Q: What surface of the target does this binder cover?

A: A largely helical patch on inositol-phosphate phosphatase from Euteleostomi, where hydrophobic side chains lie among polar ones. The sequence may represent just one domain.

Q: Here is the target: MDMVQLEEEGIGYRDLSKALVLTEIGPKRDPATLKLFLSNMERLLHAKAHGVRVIGSSTLALCHLASGAADAYYQFGLHCWDLAAATVIIREAGGIVMDTSGGPLDLMSCRVVAAGTREMATLIARALQTINYGRDDEK

And here is the starting minibinder, 71 residues long: MRRYLLLVLRFVARYDGSGSPRRFGRTIRAALRREGLSEEHQRPFASLAAQLAREIERGEITAEEVRSVYR

The predicted pose of the binder on its target:
């Protein structure tokens, strides 16, 4: 129903409907990587997110999403061992977890979008620029 | 599923680091079992609880921040 509220009809909604989106700063802090991180926040705000919030813990942020306190989450640079448990909990709660490309989640790719609906997750994925952290299954 | 998450977070908020993460995980699973959650579904919650407990020990989050999820 949020799509109907924002576009005023049931057409393909193209913005985030004032969603609260959570994210975390990844482990790479070089200037080029930080610029991409900040650009992604700006992209989401231009897409009408209510806010983009950094909590300071990926695990806690995913808890906020799973509890319904936030609408969406994304991160680059999140290792598989930090993501796996939250993925199960979010999916069992009825949420969606996918790759930042919009495709199926790949735990080894170290990137994720999660949201309460597939529509929200897809909109976020489309707005994001990739930040490359490599894969957990490569050396 | 939200109900079980909130229960777990209440335990994490009281975690003081006096036991081992493994012992804490067993406490979580026992509590979830008493609430009727299947053994296979207990594991993700126990793992999540251990992750949060380690973050508290490292000073990355506080008990109050954990409580903020369910207040």
């Amino acid at each position: 129903m949020d799509m109907v509220q924002l576009e005023e009809e049931g057409i393909g909604y193209r913005d985030l409907s004032k969603a609260l989106v959570l994210t975390e700063i990844g482990p790479k802090r070089d200037p080029a990587t930080l610029k991409l991180f900040l650009s992604n926040m700006e992209r989401l705000l231009h897409a009408k997110a209510h806010g983009v919030r950094v909590i300071g813990s990926s695990t806690l942020a995913l808890c906020h999403l799973a509890s319904g306190a936030a609408d969406a989450y994304y991160q680059f640079g999140l290792h598989c061992w930090d993501l796996a448990a939250a993925t199960v909990i979010i999916r069992e709660a009825g949420g969606i977890v996918m790759d930042t490309s919009g495709g199926p989640l790949d735990l080894m790719s170290c990137r994720v979008v999660a949201a309460g609906t597939r529509e929200m997750a897809t909109l976020i994925a489309r707005a994001l620029q990739t930040i490359n952290y490599g894969r957990d299954d490569e050396k | 599923m939200r109900r079980y998450l909130l229960l777990v977070l209440r335990f994490v908020a009281r975690y003081d680091g006096s036991g081992s993460p493994r012992r804490f995980g067993r406490t979580i699973r026992a509590a979830l079992r008493r609430e009727g959650l299947s053994e296979e579904h207990q594991r993700p919650f126990a793992s999540l609880a251990a992750q949060l407990a380690r973050e508290i020990e490292r000073g990355e989050i506080t008990a109050e921040e954990v409580r903020s999820v369910y207040r």

How are changes to it judged?

A: Every structure and every effect on binding is computed, not measured. Mutations are always in the binder, and each design is built from and compared with the current lead, initially the starting sequence.

Q: Leu5 rests against target Ala66 and Ser67, and Leu52 against target Thr59 and Leu60. Is Leu5Val with Leu52Phe better, worse or a tie?

A: Far worse in the prediction, with no reliable placement on the target. Valine may reach too little or phenylalanine may crowd its neighbors, but the effects cannot be separated.

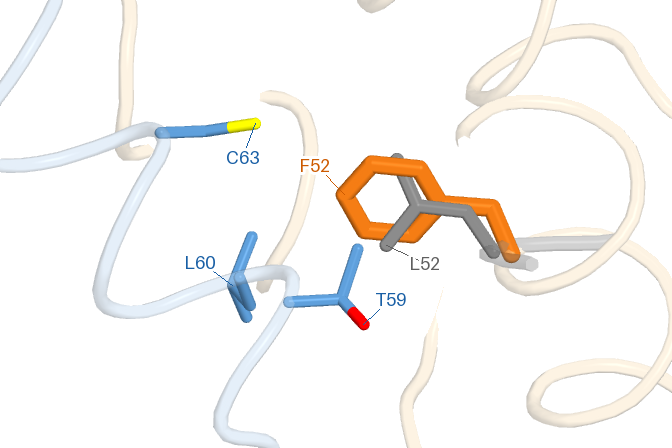
Leu52Phe beside target Thr59, Leu60 and Cys63, with the old side chain gray, the new one orange and target residues blue. Each close-up shows one of several predicted models, with close polar atoms joined by dashes; the text goes by what most predictions agree on, which may be fewer bonds.

Q: Gln51 hydrogen-bonds to the target's Thr59 and Asp82 backbone, while Glu65 grazes target Ile55 and Leu60. Would Gln51Val with Glu65Arg compromise the binder's hold?

A: Yes, it is predicted to loosen. Val51 only packs against target Thr59, and binder Glu55 also loses its bond to that threonine. Arg65 bonds to the target's Ile55 backbone, but apparently cannot make up for the lost polar contacts.

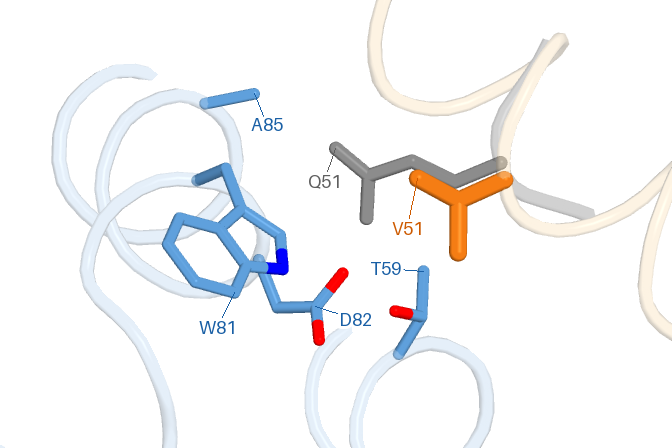
Gln51Val with target Thr59, Trp81, Asp82 and Ala85.

Q: Neither Glu40 nor Arg71 touches the target consistently. Do Glu40Tyr and Arg71Asn weaken or strengthen the grip?

A: They strengthen the predicted grip, and this becomes the current lead. Binder Gln51 gains a hydrogen bond to the target's Trp81 backbone, but neither new residue makes a lasting contact, so the cause is unclear.

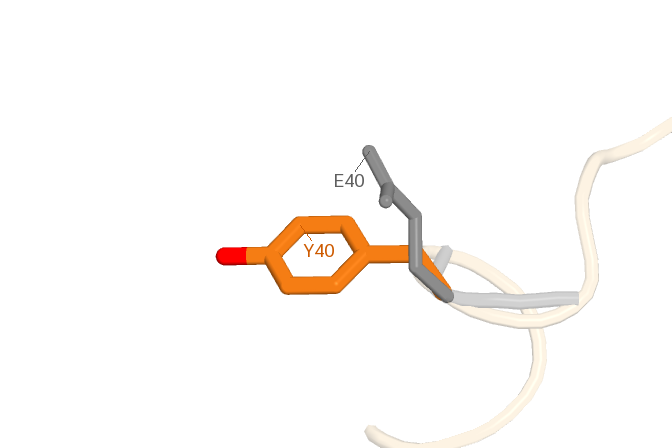
Glu40Tyr, with no target residue near enough to draw.

Q: Ser47 skims target Ala85, as Glu65 does target Ile55 and Leu60. How would you tag Ser47Gln with Glu65Gln?

A: A predicted tie, so the lead stays. Both glutamines remain at the fringe, which may be why they matter little.

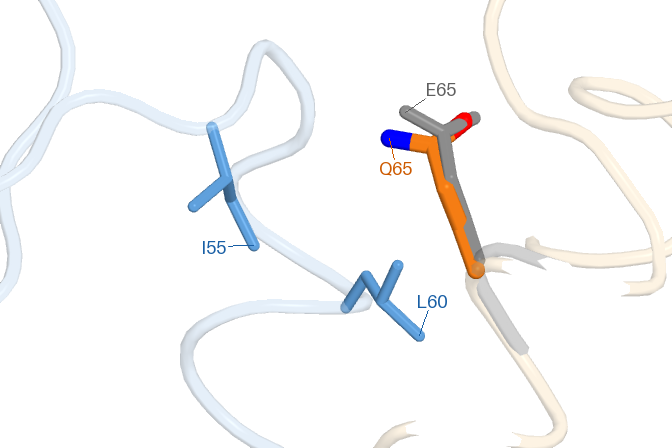
Glu65Gln near target Ile55 and Leu60.

Q: Met1 lies against target Glu92 and Ala93, and Leu9 against target Cys63. Leu6 brushes target Ser67, and Glu65 is still peripheral. Would Met1Asn, Leu6Thr, Leu9Phe and Glu65Ile compromise the hold?

A: Yes, severely, in the prediction, and no dependable bound arrangement emerges. Making two hydrophobic residues polar while enlarging a third may disturb how the first helix sits.

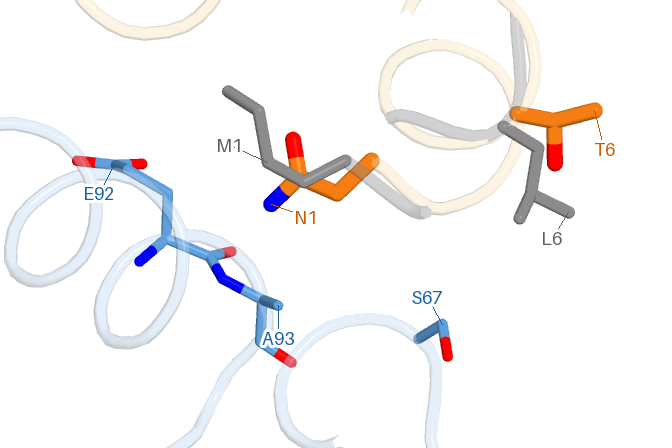
Met1Asn and Leu6Thr laid onto the earlier pose, with target Ser67, Glu92 and Ala93.

Q: Pro44 nestles against target Ala85, Val88 and Ile89, and Gln51 bonds to the target's Trp81 backbone. Leu5 and Leu52 retain their starting contacts. What do Leu5Val, Pro44Asp, Gln51Ala and Leu52Glu do to the grip?

A: They greatly weaken the modelled grip, leaving the binder's position uncertain. A plausible cause is the cost of burying two carboxylates against largely nonpolar surface.

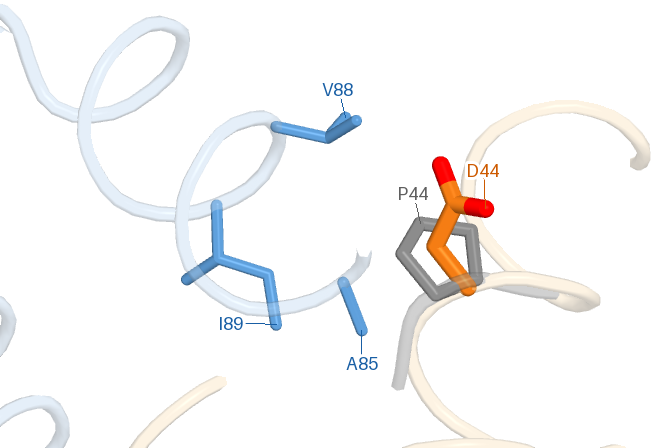
Pro44Asp superimposed on the earlier pose, with target Ala85, Val88 and Ile89.

Q: With those same contacts at Pro44 and Gln51, is Pro44Phe with Gln51Tyr better, worse or a tie?

A: Far worse, as computed, with no trustworthy pose. Two large rings may keep the binder's third helix from settling onto the target.

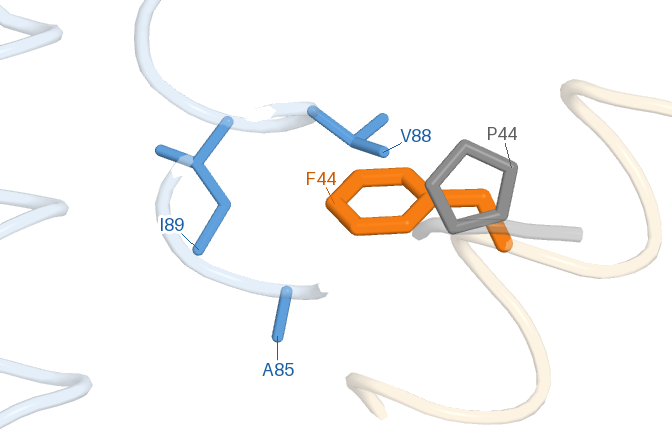
Pro44Phe facing target Ala85, Val88 and Ile89.

Q: Arg2 touches target Ser67 and bonds to its backbone, while Leu48 meets target Thr59, Cys63 and Ile89. Would Arg2Leu with Leu48Phe loosen the hold?

A: Unlikely; the predicted hold stays about the same, and neither is kept. Phe48 additionally reaches target Leu62, Ala85 and Ala86, but Leu2 lacks the hydrogen bond, and binder Met1 and Leu5 lose contacts. Gains and losses may cancel.

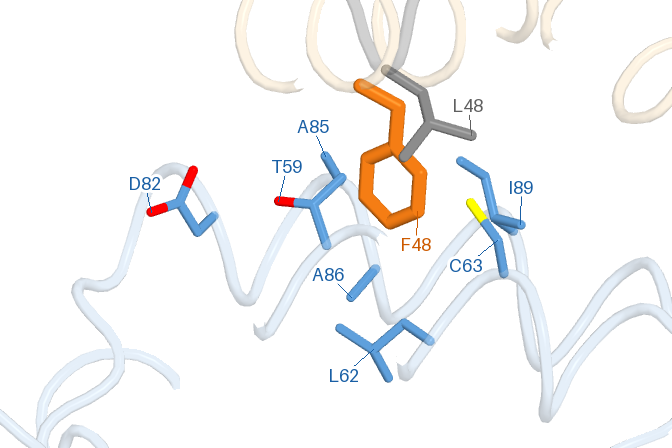
Leu48Phe among target Thr59, Leu62, Cys63, Ala85, Ala86 and Ile89.

Q: Ala13 has no regular target contact, and Ser68 only grazes target His64. Do Ala13Ser and Ser68Ala weaken or strengthen the grip?

A: They weaken it in the prediction. Their contacts are essentially unchanged, and binder Gln51 gains packing against target Thr59, so the interface does not explain the decline.

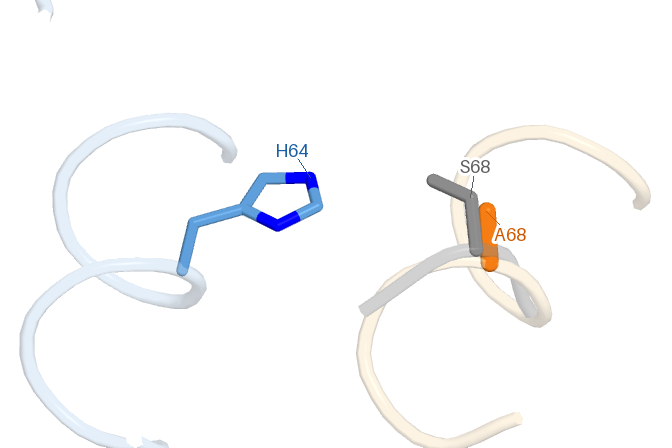
Ser68Ala beside target His64.

Q: Arg2 and Leu5 meet the target around Ser67, His41 touches its Glu92, and Leu52 covers its Thr59 and Leu60. How would you tag Arg2His, Leu5Ile, His41Lys and Leu52Tyr together?

A: Far worse by prediction, without a credible docked structure. Tyrosine may be too bulky at binder position 52, though any of the four could contribute.

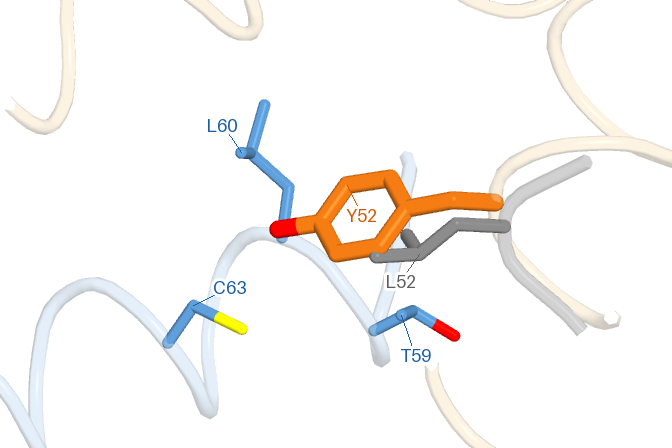
Leu52Tyr with target Thr59, Leu60 and Cys63.

Q: Leu6 only just reaches target Ser67, and Glu60, in a binder loop, has no stable partner on the target. Would Leu6Phe with Glu60Gln compromise the hold?

A: Unlikely; it is predicted to tighten, and this becomes the current lead. Phe6 packs against target Ser67, and Gln60 hydrogen-bonds to the target's Gly56 backbone. The ring offers more surface, and the amide can donate a hydrogen bond where a carboxylate cannot, so either may help.

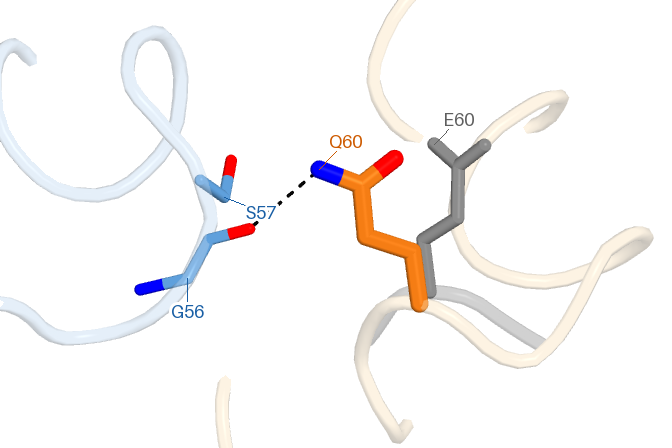
Glu60Gln near target Gly56 and Ser57.

Q: Leu9 now lightly touches target Cys63, while Val69 sits against target Leu60, Cys63 and His64. Do Leu9Tyr and Val69Asn weaken or strengthen the grip?

A: They sharply weaken the computed grip. Tyr9 forms hydrogen bonds with target Cys63 and His64, but Asn69 retains only the histidine contact. New polar bonds seem a poor exchange for nonpolar packing here, perhaps because polar groups must first shed water.

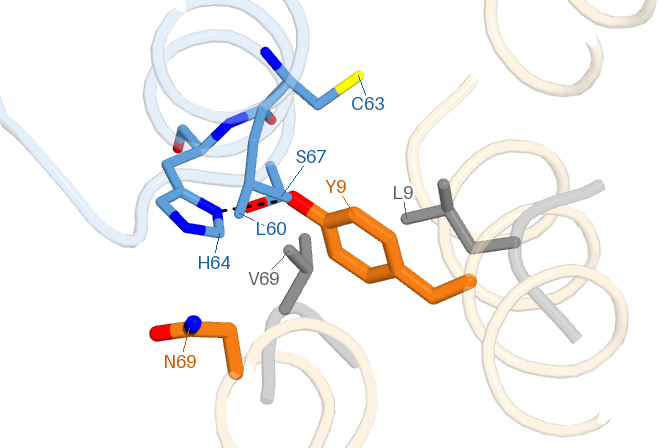
Val69Asn and Leu9Tyr with target Leu60, Cys63, His64 and Ser67.

Q: Met1 still contacts target Glu92 and Ala93, and Pro44 target Ala85, Val88 and Ile89. Is Met1Phe with Pro44Tyr better, worse or a tie?

A: Predicted to be far worse. Phe1 meets target Ile89 and Glu92, and Tyr44 bonds to the target's Ala85 backbone, but binder Leu5, Phe45 and Leu48 each lose a contact. The rings may push their neighbors out of place.

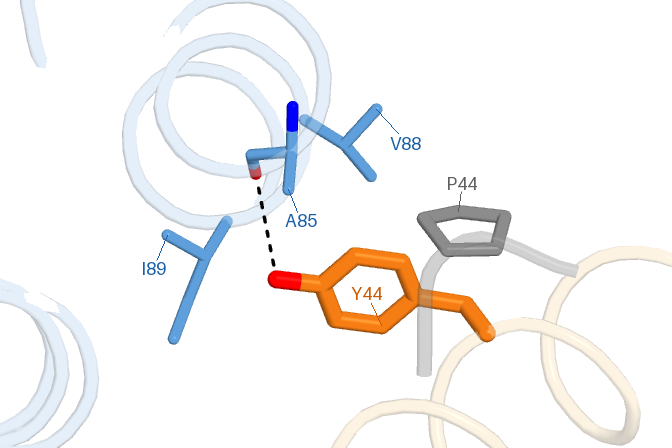
Pro44Tyr against target Ala85, Val88 and Ile89.

Q: Would Phe11Met, His41Leu, Pro44Ala and Ser68Ala compromise the hold? Phe11 has no consistent target contact, His41 meets target Glu92, Pro44 covers that same patch, and Ser68 skims target His64.

A: Unlikely; the modelled hold tightens, and all four enter the current lead. Leu41 meets target Glu92, Ala44 touches target Val88 and Ile89, and binder Tyr40 now reaches that valine too. Met11 and Ala68 add no contacts. A small residue at 44 may let the helix settle, though no mutation is isolated.

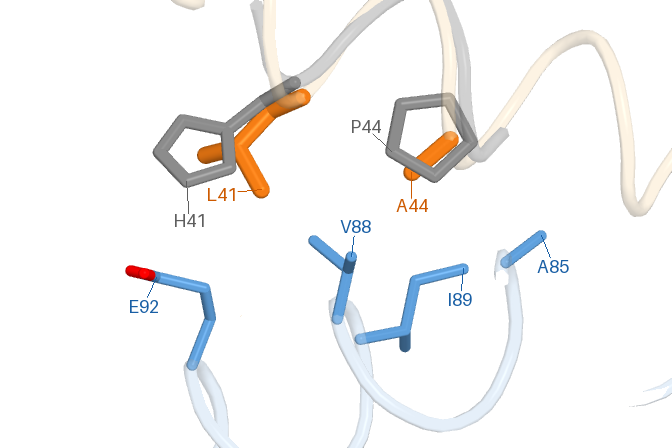
Pro44Ala and His41Leu with target Ala85, Val88, Ile89 and Glu92.

Q: Phe45, Leu48 and Leu52 together cover target Thr59, Leu60, Cys63 and Ile89, and Gln60 bonds to target Gly56. Do Phe45Trp, Leu48Ile, Leu52Met and Gln60Asn weaken or strengthen the grip?

A: They weaken the predicted grip. Trp45 and Asn60 preserve their contacts and Met52 adds target Cys63, but Ile48 leaves target Thr59 and Cys63 for Ala85, and binder Val69 loses target Leu60. Shape probably matters even when the chemistry is similar.

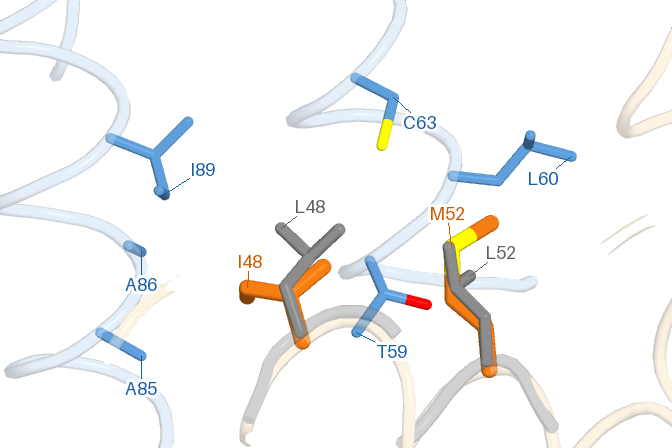
Leu48Ile and Leu52Met with target Thr59, Leu60, Cys63, Ala85 and Ile89.

Q: Tyr40 touches target Val88, Phe45 target Ile89, and Val69 target Leu60, Cys63 and His64. Ile61 brushes target Ser57 and Leu60. Which tag fits Tyr40Trp, Phe45Ile, Ile61Asn and Val69His?

A: Far worse, as predicted, and the binder cannot be placed reliably. A larger, polar histidine may fit the valine's site badly, but the other mutations cloud that inference.

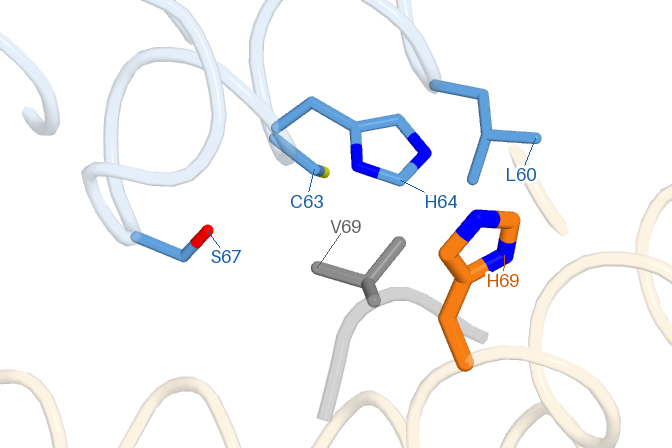
Val69His laid onto the earlier pose, with target Leu60, Cys63, His64 and Ser67.

Q: Ser18 in a loop and Gly25 in the second helix make no sustained target contact. Would Ser18Arg with Gly25Leu compromise the hold?

A: Unlikely; it is expected to stay about the same, so the lead is unchanged. Neither new side chain engages the target, which probably explains the tolerance.

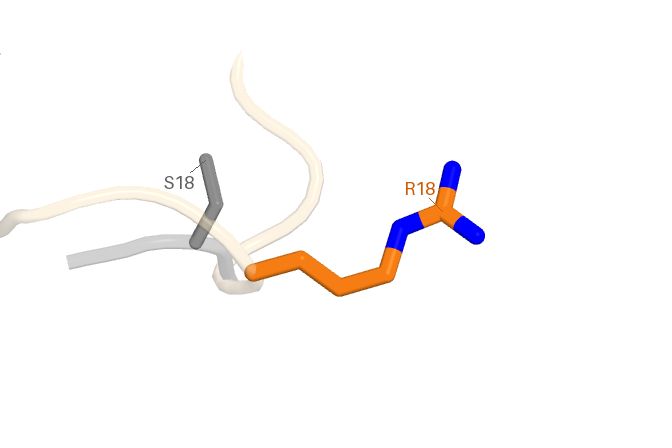
Ser18Arg, with no target residue close enough to show.

Q: Phe45 meets target Ile89, and Gln51 packs against and bonds to target Thr59. Ser47 and Ala68 graze target Ala85 and His64, respectively. Do Phe45Tyr, Ser47Ile, Gln51His and Ala68Tyr weaken or strengthen the grip?

A: They weaken it in the prediction. Tyr45 and His51 keep those contacts, and Ile47 and Tyr68 pack more fully, yet binder Met1 loses target Ala93 and binder Gln60 loses its backbone partner. The added bulk may shift the binder.

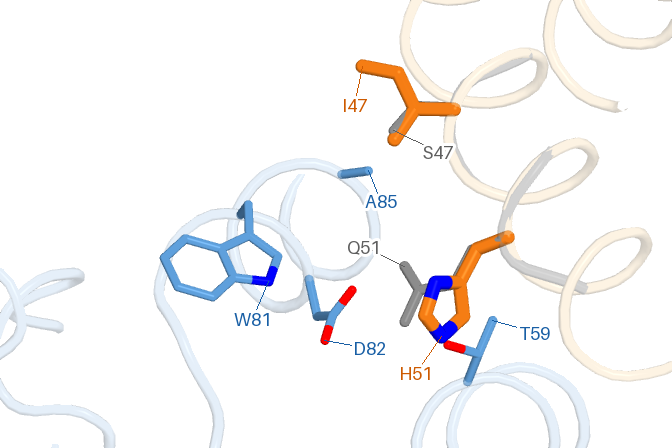
Gln51His and Ser47Ile with target Thr59, Trp81, Asp82 and Ala85.

Q: Which design comes out best overall?

A: The one carrying Leu6Phe, Phe11Met, Glu40Tyr, His41Leu, Pro44Ala, Glu60Gln, Ser68Ala and Arg71Asn. It is predicted to be far better than the start, with a confidently modelled interface.

Its sequence is: MRRYLFLVLRMVARYDGSGSPRRFGRTIRAALRREGLSEYLQRAFASLAAQLAREIERGQITAEEVRAVYN

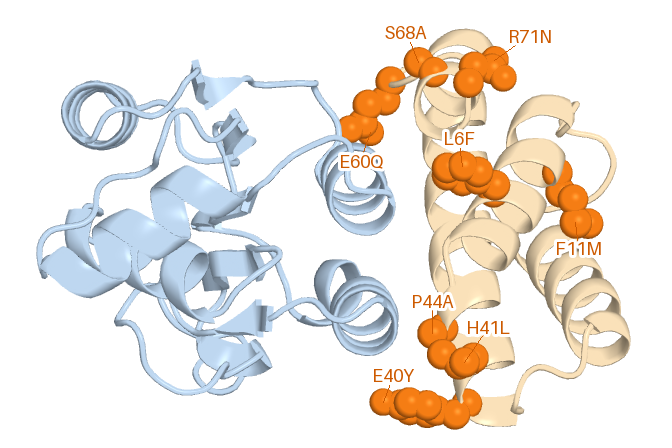
The final complex, with the target pale blue, the binder pale orange and side chains that differ from the start as orange spheres.

Q: What does this target want from a binder?

A: The predictions favor a closely fitted hydrophobic center. Binder Ala44, Phe45, Leu48 and Leu52 line one helix face over target Val88, Ile89, Cys63, Thr59 and Leu60, while binder Val69 covers target Leu60, Cys63 and His64. They favor a small residue at 44, leucine at 52 and a compact nonpolar side chain at 69, while 48 appears to accept phenylalanine as well as leucine.

Around that center, they favor packing from binder Met1, Leu5, Phe6, Leu9, Tyr40 and Leu41. Polar side chains suit the edge, where binder Gln51, Glu55 and Gln60 hydrogen-bond to the target's Thr59, Ser57 and Gly56 backbone, respectively.

The predictions disfavor designs with aromatic or acidic residues at binder positions 44 and 52, polar residues at 69, or new hydrogen bonds gained at the cost of central packing. Every design changes several residues at once, so these preferences for individual positions remain inferences.